The target is an AP2 domain-containing protein from Balneolales, or possibly one domain of it. Its binding site is mostly helical, with exposed hydrophobic residues among many charged ones.

Target sequence: MKNISRIDQPQKNTFGWFVRLRRDGRQISKFFSDGKFGGKDEALKAAVSFRDENIAEWENFAKNHDRPMHVGTRSNIGENGISYTRKKKMRNGKEYIEHVFSVCYSPEKGVNKNKTFYIPKSRNKTEFKRNYKLKLQEAIDFRDEMMHKIYGLRYVNYKLRKKRAEEKKSPPHCRSVAADVAQGRG

The starting design is a 90-residue minibinder: GGSSSSRDIELLIYYLVQYLMRQLKYNMDRESMRRIFRNDENAERYVRRFLRKHRGELNEMFGLDDRTLESMVRQIARRMYREYEKRQRQ

Modelled complex:
Amino acid sequence: MKNISRIDQPQKNTFGWFVRLRRDGRQISKFFSDGKFGGKDEALKAAVSFRDENIAEWENFAKNHDRPMHVGTRSNIGENGISYTRKKKMRNGKEYIEHVFSVCYSPEKGVNKNKTFYIPKSRNKTEFKRNYKLKLQEAIDFRDEMMHKIYGLRYVNYKLRKKRAEEKKSPPHCRSVAADVAQGRG
Amino acid sequence: GGSSSSRDIELLIYYLVQYLMRQLKYNMDRESMRRIFRNDENAERYVRRFLRKHRGELNEMFGLDDRTLESMVRQIARRMYREYEKRQRQ
Repeated sequence: MKNISRIDQPQKNTFGWFVRLRRDGRQISKFFSDGKFGGKDEALKAAVSFRDENIAEWENFAKNHDRPMHVGTRSNIGENGISYTRKKKMRNGKEYIEHVFSVCYSPEKGVNKNKTFYIPKSRNKTEFKRNYKLKLQEAIDFRDEMMHKIYGLRYVNYKLRKKRAEEKKSPPHCRSVAADVAQGRG
Repeated sequence: GGSSSSRDIELLIYYLVQYLMRQLKYNMDRESMRRIFRNDENAERYVRRFLRKHRGELNEMFGLDDRTLESMVRQIARRMYREYEKRQRQ
């Protein structure tokens, strides 16, 4: 049975199933004792479930592990992969403006997808600002969901590095750069 | 110093919690999520399992050793629990 070995060691009174998964320098192993799981068949059932769950997670990780991460270009609204567009439309001979956010993402190598988020029609500027903010948050949430699904922890690392860089540009305490240059040899 | 390192860990915990909550949304049904968040011990067990499973990747990307990963378990679980409760009220 793939990745599952039977352990029968009467001298040690040890009977069970040993699961071993090795891939890319990672190793997961676990022993499923007949006694602990209520018999040989129940222990095997648990071992198979453990194996299949971990293989599925590893296959998803491996699919995206070596793929270069694409976060999209910085857009006109300062959000990578999200753009704001005003589209002129005609209805009954009258022009109106459709306001949309477009989220571009790449679920796998060579595939590009787009999802559109329509800002509801608004009666005034105050309502429009509110609707804009709410719909933008929906687009951001969707982008981040897709990026986490596609890239996993690599996207967490990207967000962390981006936040660190932003904090460095606006330090809470900043000495004169001119004074440092005049004294230092860099 | 230590305040800079503390800020880095705080930011990492924030982004890991966002990631983990989204992973649960994709991979777990409602009953499974209820079991994970039934008490602090279950939530911590889930987080510890995740950090251990990904320890190599976490070390490589974020420079976290086993001691630091273990110290983060309770903080991550607590914040995930708060996020779960917030979503139940909606």

All structures and changes in binding here come from computation, not experiment. Each trial alters the working design, the best so far. Replaced residues are the binder's, and the partners they touch are the target's. Replacements come in groups, so explanations are inferences.

## Trial 1

The replacements are L to K at position 12, F to Y at 50 and F to H at 62. L12 and F62 touch L160, and F50 touches L153. Claim: this variant binds better than the starting design. Agree or disagree?

Result: Disagree; predicted binding is worse. The binder sits differently, with K12 on L153, H62 at Q27 and Y50 lacking a steady partner. Polar groups probably suit this hydrophobic patch poorly.

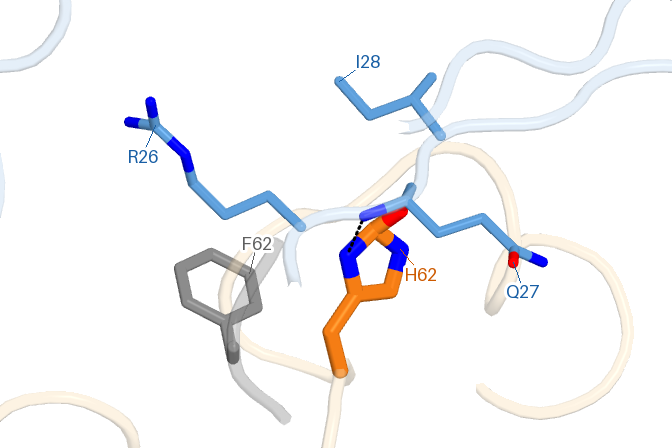
F to H at 62 near target R26, Q27 and I28, with the old side chain gray, the new orange and target residues blue. These views use one predicted model apiece and draw its polar contacts as dashes; the description keeps to bonds found in a majority of the models.

## Trial 2

Is binding expected to rise, fall or hold with Q to E at position 18, Y to R at 26 and M to L at 61? Q18 grazes H148, Y26 lies against E145 and K149, and M61 meets L153, R154 and N157.

Result: It is expected to rise, and this becomes the working design. E18 forms a salt bridge with K159, despite nearby D144, and R26 forms one with E145. L61 stays on L153 and R154. The new charge pairs may explain the gain.

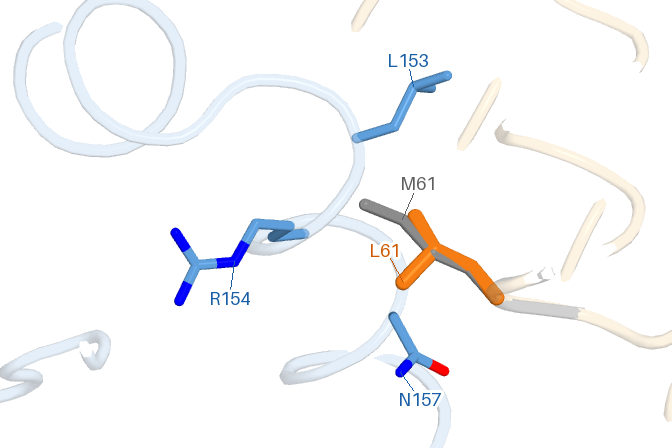
M to L at 61 beside target L153, R154 and N157.

## Trial 3

Binder R22 pairs with D141 and D144, while in the loop M28 brushes Q27 and D29 hydrogen-bonds to S29. Which binds more strongly, the working design or a variant with R to Y at position 22, M to L at 28 and D to Y at 29?

Result: Neither; they look equivalent in the prediction, so the working design stands. In a shifted pose, Y22 rests on E145, H148 and K149, Y29 reaches S49, and L28 has no steady contact. New packing may offset lost salt bridges.

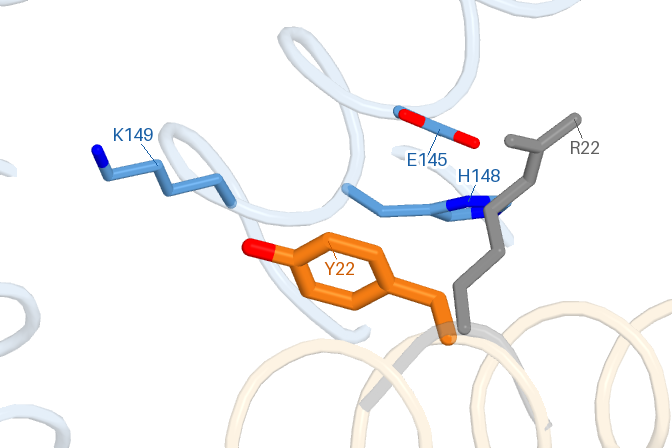
R to Y at 22 beside target E145, H148 and K149.

## Trial 4

Will the target be held less tightly after L to K at position 16, M to Q at 28 and F to L at 62? L16 and F62 both touch V156, F62 also covers N157 and L160, and M28 skims Q27 and S29.

Result: Yes, far less tightly by prediction, and no reliable pose emerges. Putting a charge beside V156 while shrinking position 62 plausibly undermines the hydrophobic contact.

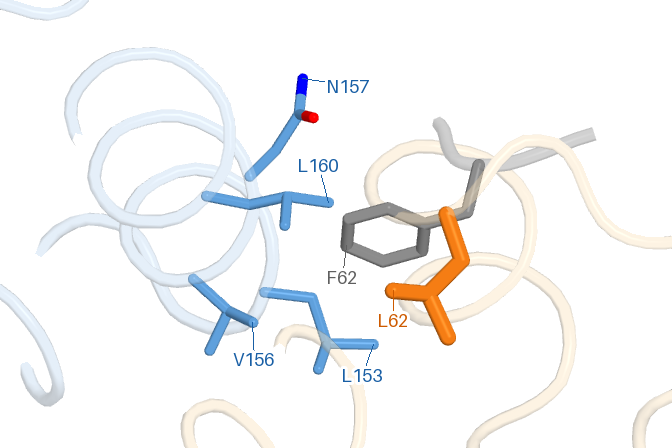
F to L at 62, overlaid on the earlier pose near target L153, V156, N157 and L160.

## Trial 5

Next come R to H at position 22, N to Y at 27 and M to Y at 28. R22 bridges to D141 and D144, N27 contacts I28 and S29, and M28 makes only glancing contact. Claim: the variant binds better. Agree or disagree?

Result: Agree, it is predicted to bind better, and all three carry forward. H22 hydrogen-bonds to D141 and H148. Y27 lies across D52, E53 and A56, with a backbone hydrogen bond to S49, and Y28 hydrogen-bonds to E53. The tyrosines seem to widen the grip on this helix.

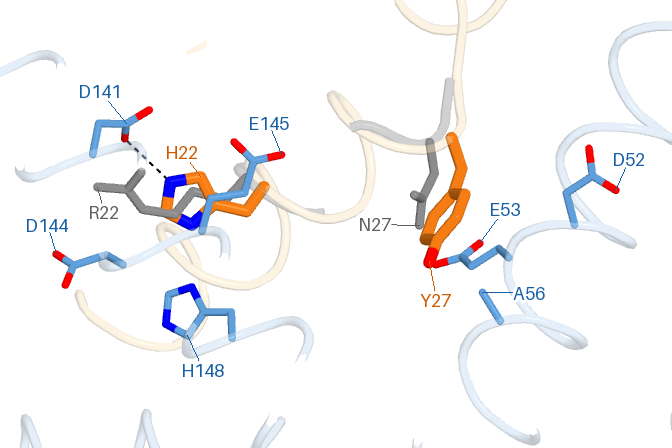
R to H at 22 and N to Y at 27, with target D52, E53, A56, D141, D144, E145 and H148.

## Trial 6

Should binding improve, weaken or stay level with H to R at position 22, Y to N at 27 and L to F at 61? H22 bonds to D141 and H148, Y27 spans D52, E53 and A56, and L61 touches L153.

Result: It is predicted to weaken. R22 regains a salt bridge with D141 and F61 reaches further, but N27 touches only E53. This suggests that H22, Y27 or both matter to the previous gain.

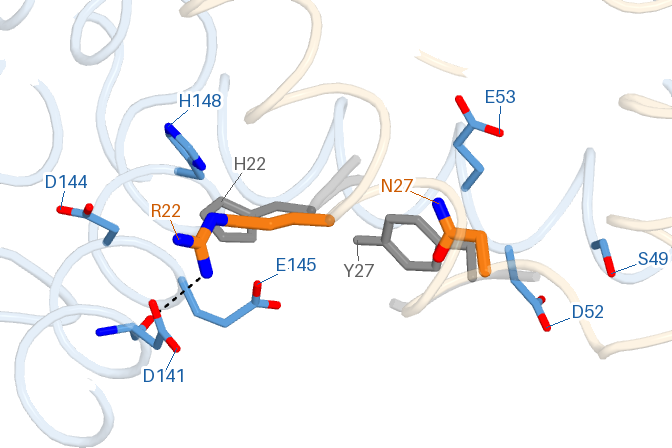
H to R at 22 and Y to N at 27, with target S49, D52, E53, D141, D144, E145 and H148.

## Trial 7

How does a variant with R to G at position 7, K to R at 53 and F to Y at 62 rank against the working design? R7 pairs with E167 and D180, K53 pairs with target E57, and F62 covers V156, N157 and L160.

Result: Their modelled binding is about equal, and nothing is kept. G7 loses its contacts, R53 bridges to both E53 and E57, and Y62 hydrogen-bonds to N157 while staying on L160. A large aromatic ring seems to preserve the role of position 62.

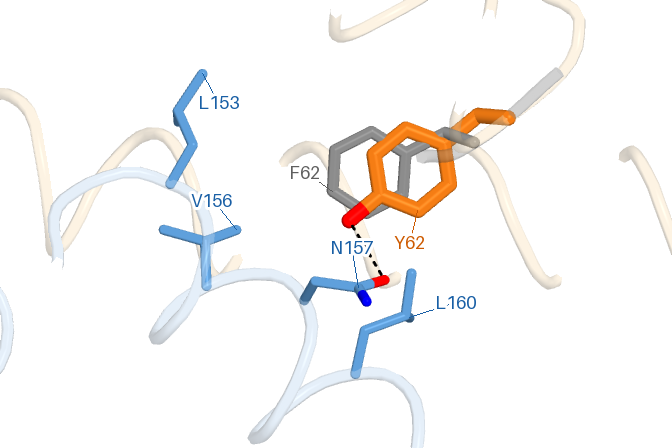
F to Y at 62 among target L153, V156, N157 and L160.

## Trial 8

Binder K25 and R26 both pair with E145, and F62 sits on V156, N157 and L160. Does the grip loosen after K to M at position 25, R to E at 26 and F to L at 62?

Result: Yes, the computed grip is looser, and the pose shifts. E26 pairs with K149, but M25 has no steady partner and L62 keeps only L160. Losing both bridges to E145, along with the ring, probably outweighs the new pair.

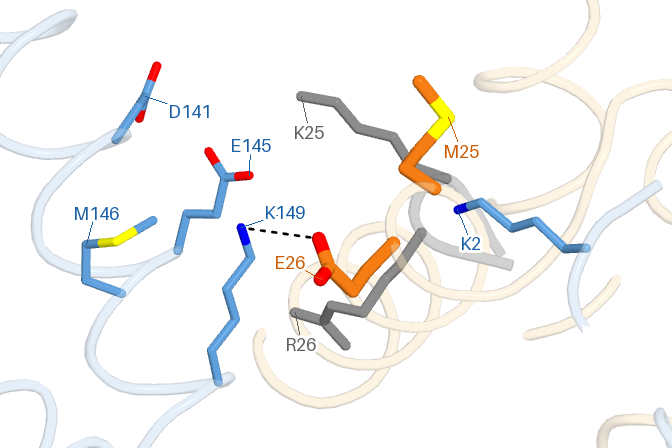
R to E at 26 and K to M at 25, near target D141, E145, M146 and K149.

## Trial 9

The replacements are G to S at position 2, Q to K at 23 and D to Y at 29. G2 has no steady contact, Q23 just reaches target E53 and E57, and D29 grazes K45. Claim: this makes a better binder. Agree or disagree?

Result: Agree; predicted binding improves, giving a new working design. K23 bridges to both glutamates, Y29 settles against K45 and V48, and S2 remains free. Y29 also appears in trial 3 without a net gain, so K23 is an appealing explanation, though an unproven one.

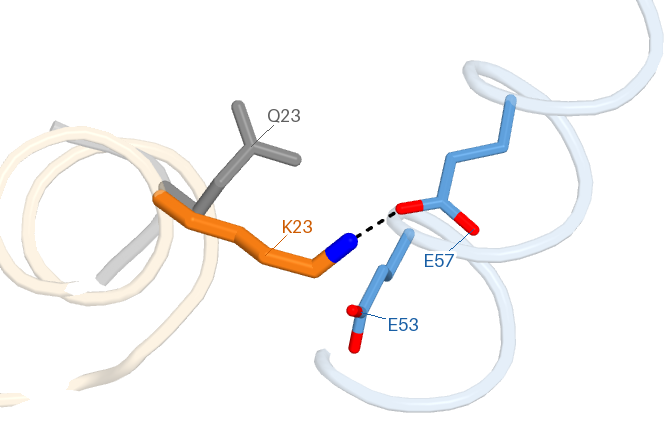
Q to K at 23 beside target E53 and E57.

## Trial 10

Is binding likely to be kept, gained or lost with E to I at position 18, R to L at 26 and Y to R at 27? E18 pairs with K159, R26 bonds to the backbone of E145, and Y27 covers D52, E53 and A56.

Result: The prediction is a loss. I18 only brushes H148, and L26 and R27 find no steady partners. Even among acidic residues, a positive charge apparently cannot substitute for the tyrosine's packing.

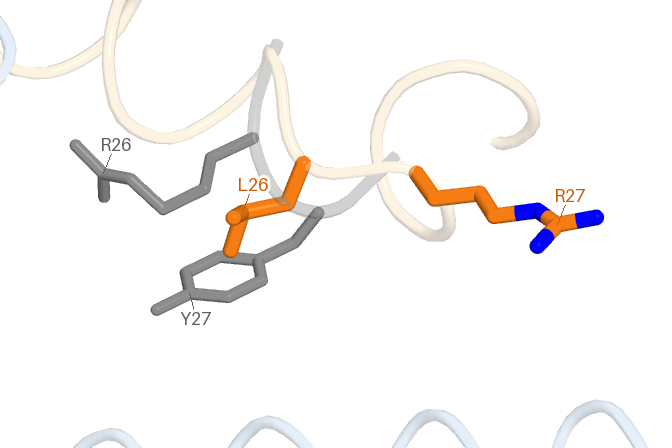
Y to R at 27 and R to L at 26, with no target residue close enough to draw.

## Trial 11

Which holds the target more strongly, the working design or one with L to E at position 11, Y to L at 15 and Y to F at 28? L11 and Y15 lie against L160 and K163, and Y28 hydrogen-bonds to E53.

Result: Neither is predicted to lead, so the working design stays. E11 keeps the same neighbours, L15 touches V156, K159 and L160, and F28 rests on E53. Retained packing may make both tyrosine hydroxyls dispensable.

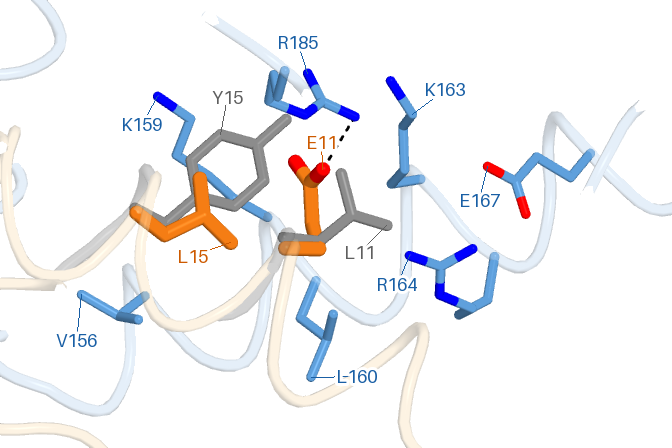
Y to L at 15 and L to E at 11, near target V156, K159, L160, K163, R164 and E167.

## Trial 12

Will binding be weaker after L to M at position 16, E to V at 31 and L to E at 58? L16 touches V156, E31 pairs with K45, and L58 touches L153.

Result: Yes, the model has it weaker. M16 moves to L153, V31 merely skims F37, and E58 makes no steady contact. The likely costs are a lost salt bridge and a charge where leucine meets leucine.

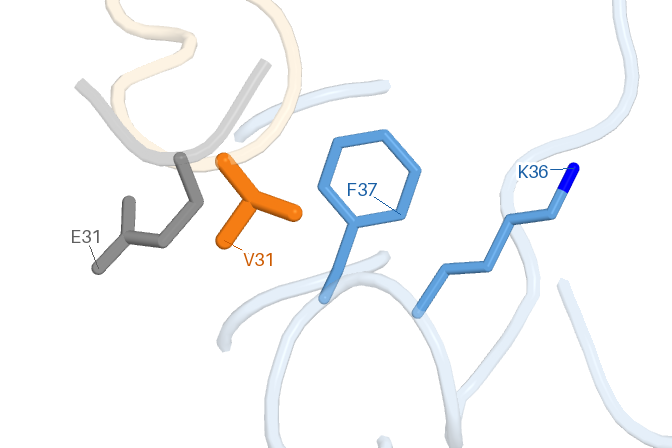
E to V at 31 near target K36 and F37.

## Trial 13

Consider Y to L at position 15, K to E at 23 and Y to D at 29. Y15 lies along K159, L160 and K163, K23 pairs with target E53 and E57, and Y29 covers K45 and V48. Claim: the variant binds better. Agree or disagree?

Result: Disagree; it is expected to bind worse. The pose shifts, E23 turns to target R26, and D29 hardly makes contact. L15 keeps its partners and is tolerated in trial 11, which points toward the charge reversal at 23 or the lost ring at 29.

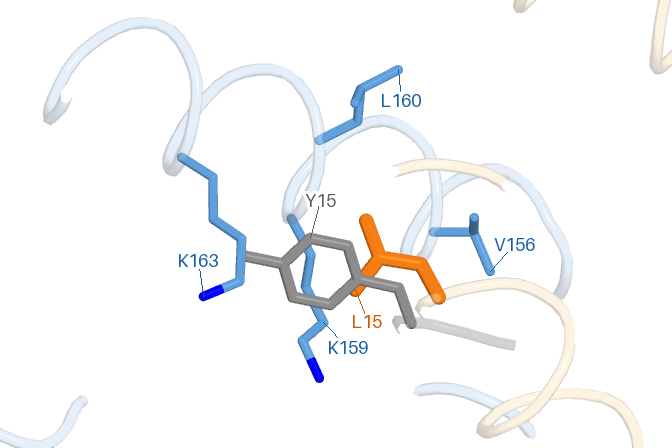
Y to L at 15 beside target V156, K159, L160 and K163.

## Trial 14

What happens to binding with H to N at position 22, K to Q at 23 and K to Q at 53? H22 bonds to D141 and H148, and both lysines pair with target E57, K23 also with E53.

Result: It is predicted to fall. N22 keeps the bond to H148, but both glutamines make only faint contact, and binder Y27 slips from D52 and E53 as the pose shifts. The acidic patch appears to need positive partners.

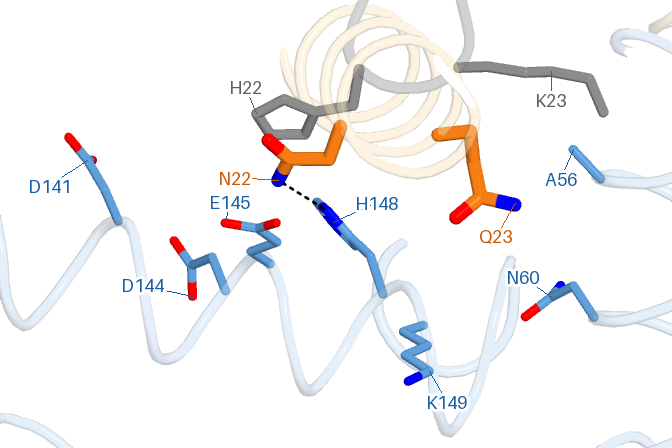
H to N at 22 and K to Q at 23, near target A56, N60, D141, D144, E145, H148 and K149.

## Trial 15

How does L to D at position 12, with K to R at 23 and F to N at 62, compare with the working design? L12 and F62 both touch L160, and K23 bridges to target E53 and E57.

Result: The working design is predicted to bind far more strongly. R23 keeps both bridges and D12 gains one with R164, but N62 loses steady contact, and binder L11 and L16 leave L160 and V156. Disrupted hydrophobic packing is the likeliest cause.

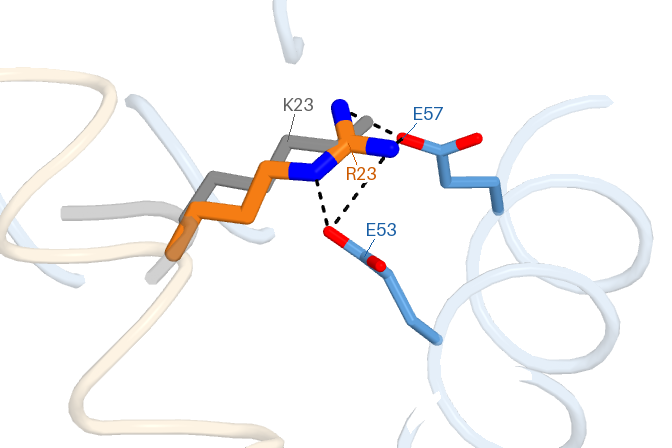
K to R at 23 beside target E53 and E57.

## What this target wants

The best design comes from trial 9 and carries the replacements of trials 2, 5 and 9. It has a confidently modelled interface and is predicted to bind far better than the start.

Final sequence: GSSSSSRDIELLIYYLVEYLMHKLKRYYYRESMRRIFRNDENAERYVRRFLRKHRGELNELFGLDDRTLESMVRQIARRMYREYEKRQRQ

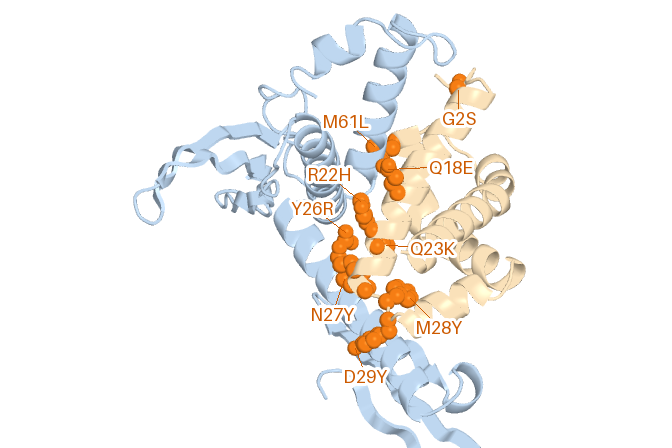
The final complex, with the target pale blue, the binder pale orange and side chains that differ from the start as orange spheres.

The predictions favor hydrophobic cover for target L153, V156 and L160, supplied by binder L12, L16, Y19, L58, L61 and F62. Position 62 appears to want phenylalanine or tyrosine, since every variant with a smaller residue there fares worse, though always alongside other replacements.

Around that core, they favor positive binder residues at 23 and 53 facing target E53 and E57, and at 25 and 26 near E145. Binder E18 and E31 complement target K159 and K45, and histidine at 22 suits D141 and H148. Aromatic rings at 27 to 29 extend the interface along the target helix from K45 to A56. Positions 7, 11 and 15 look more forgiving.

The changes to avoid, on these predictions, are charges at binder positions 12, 16 and 58, loss of the rings at 27 or 62, and removal or reversal of the positive charge at 23.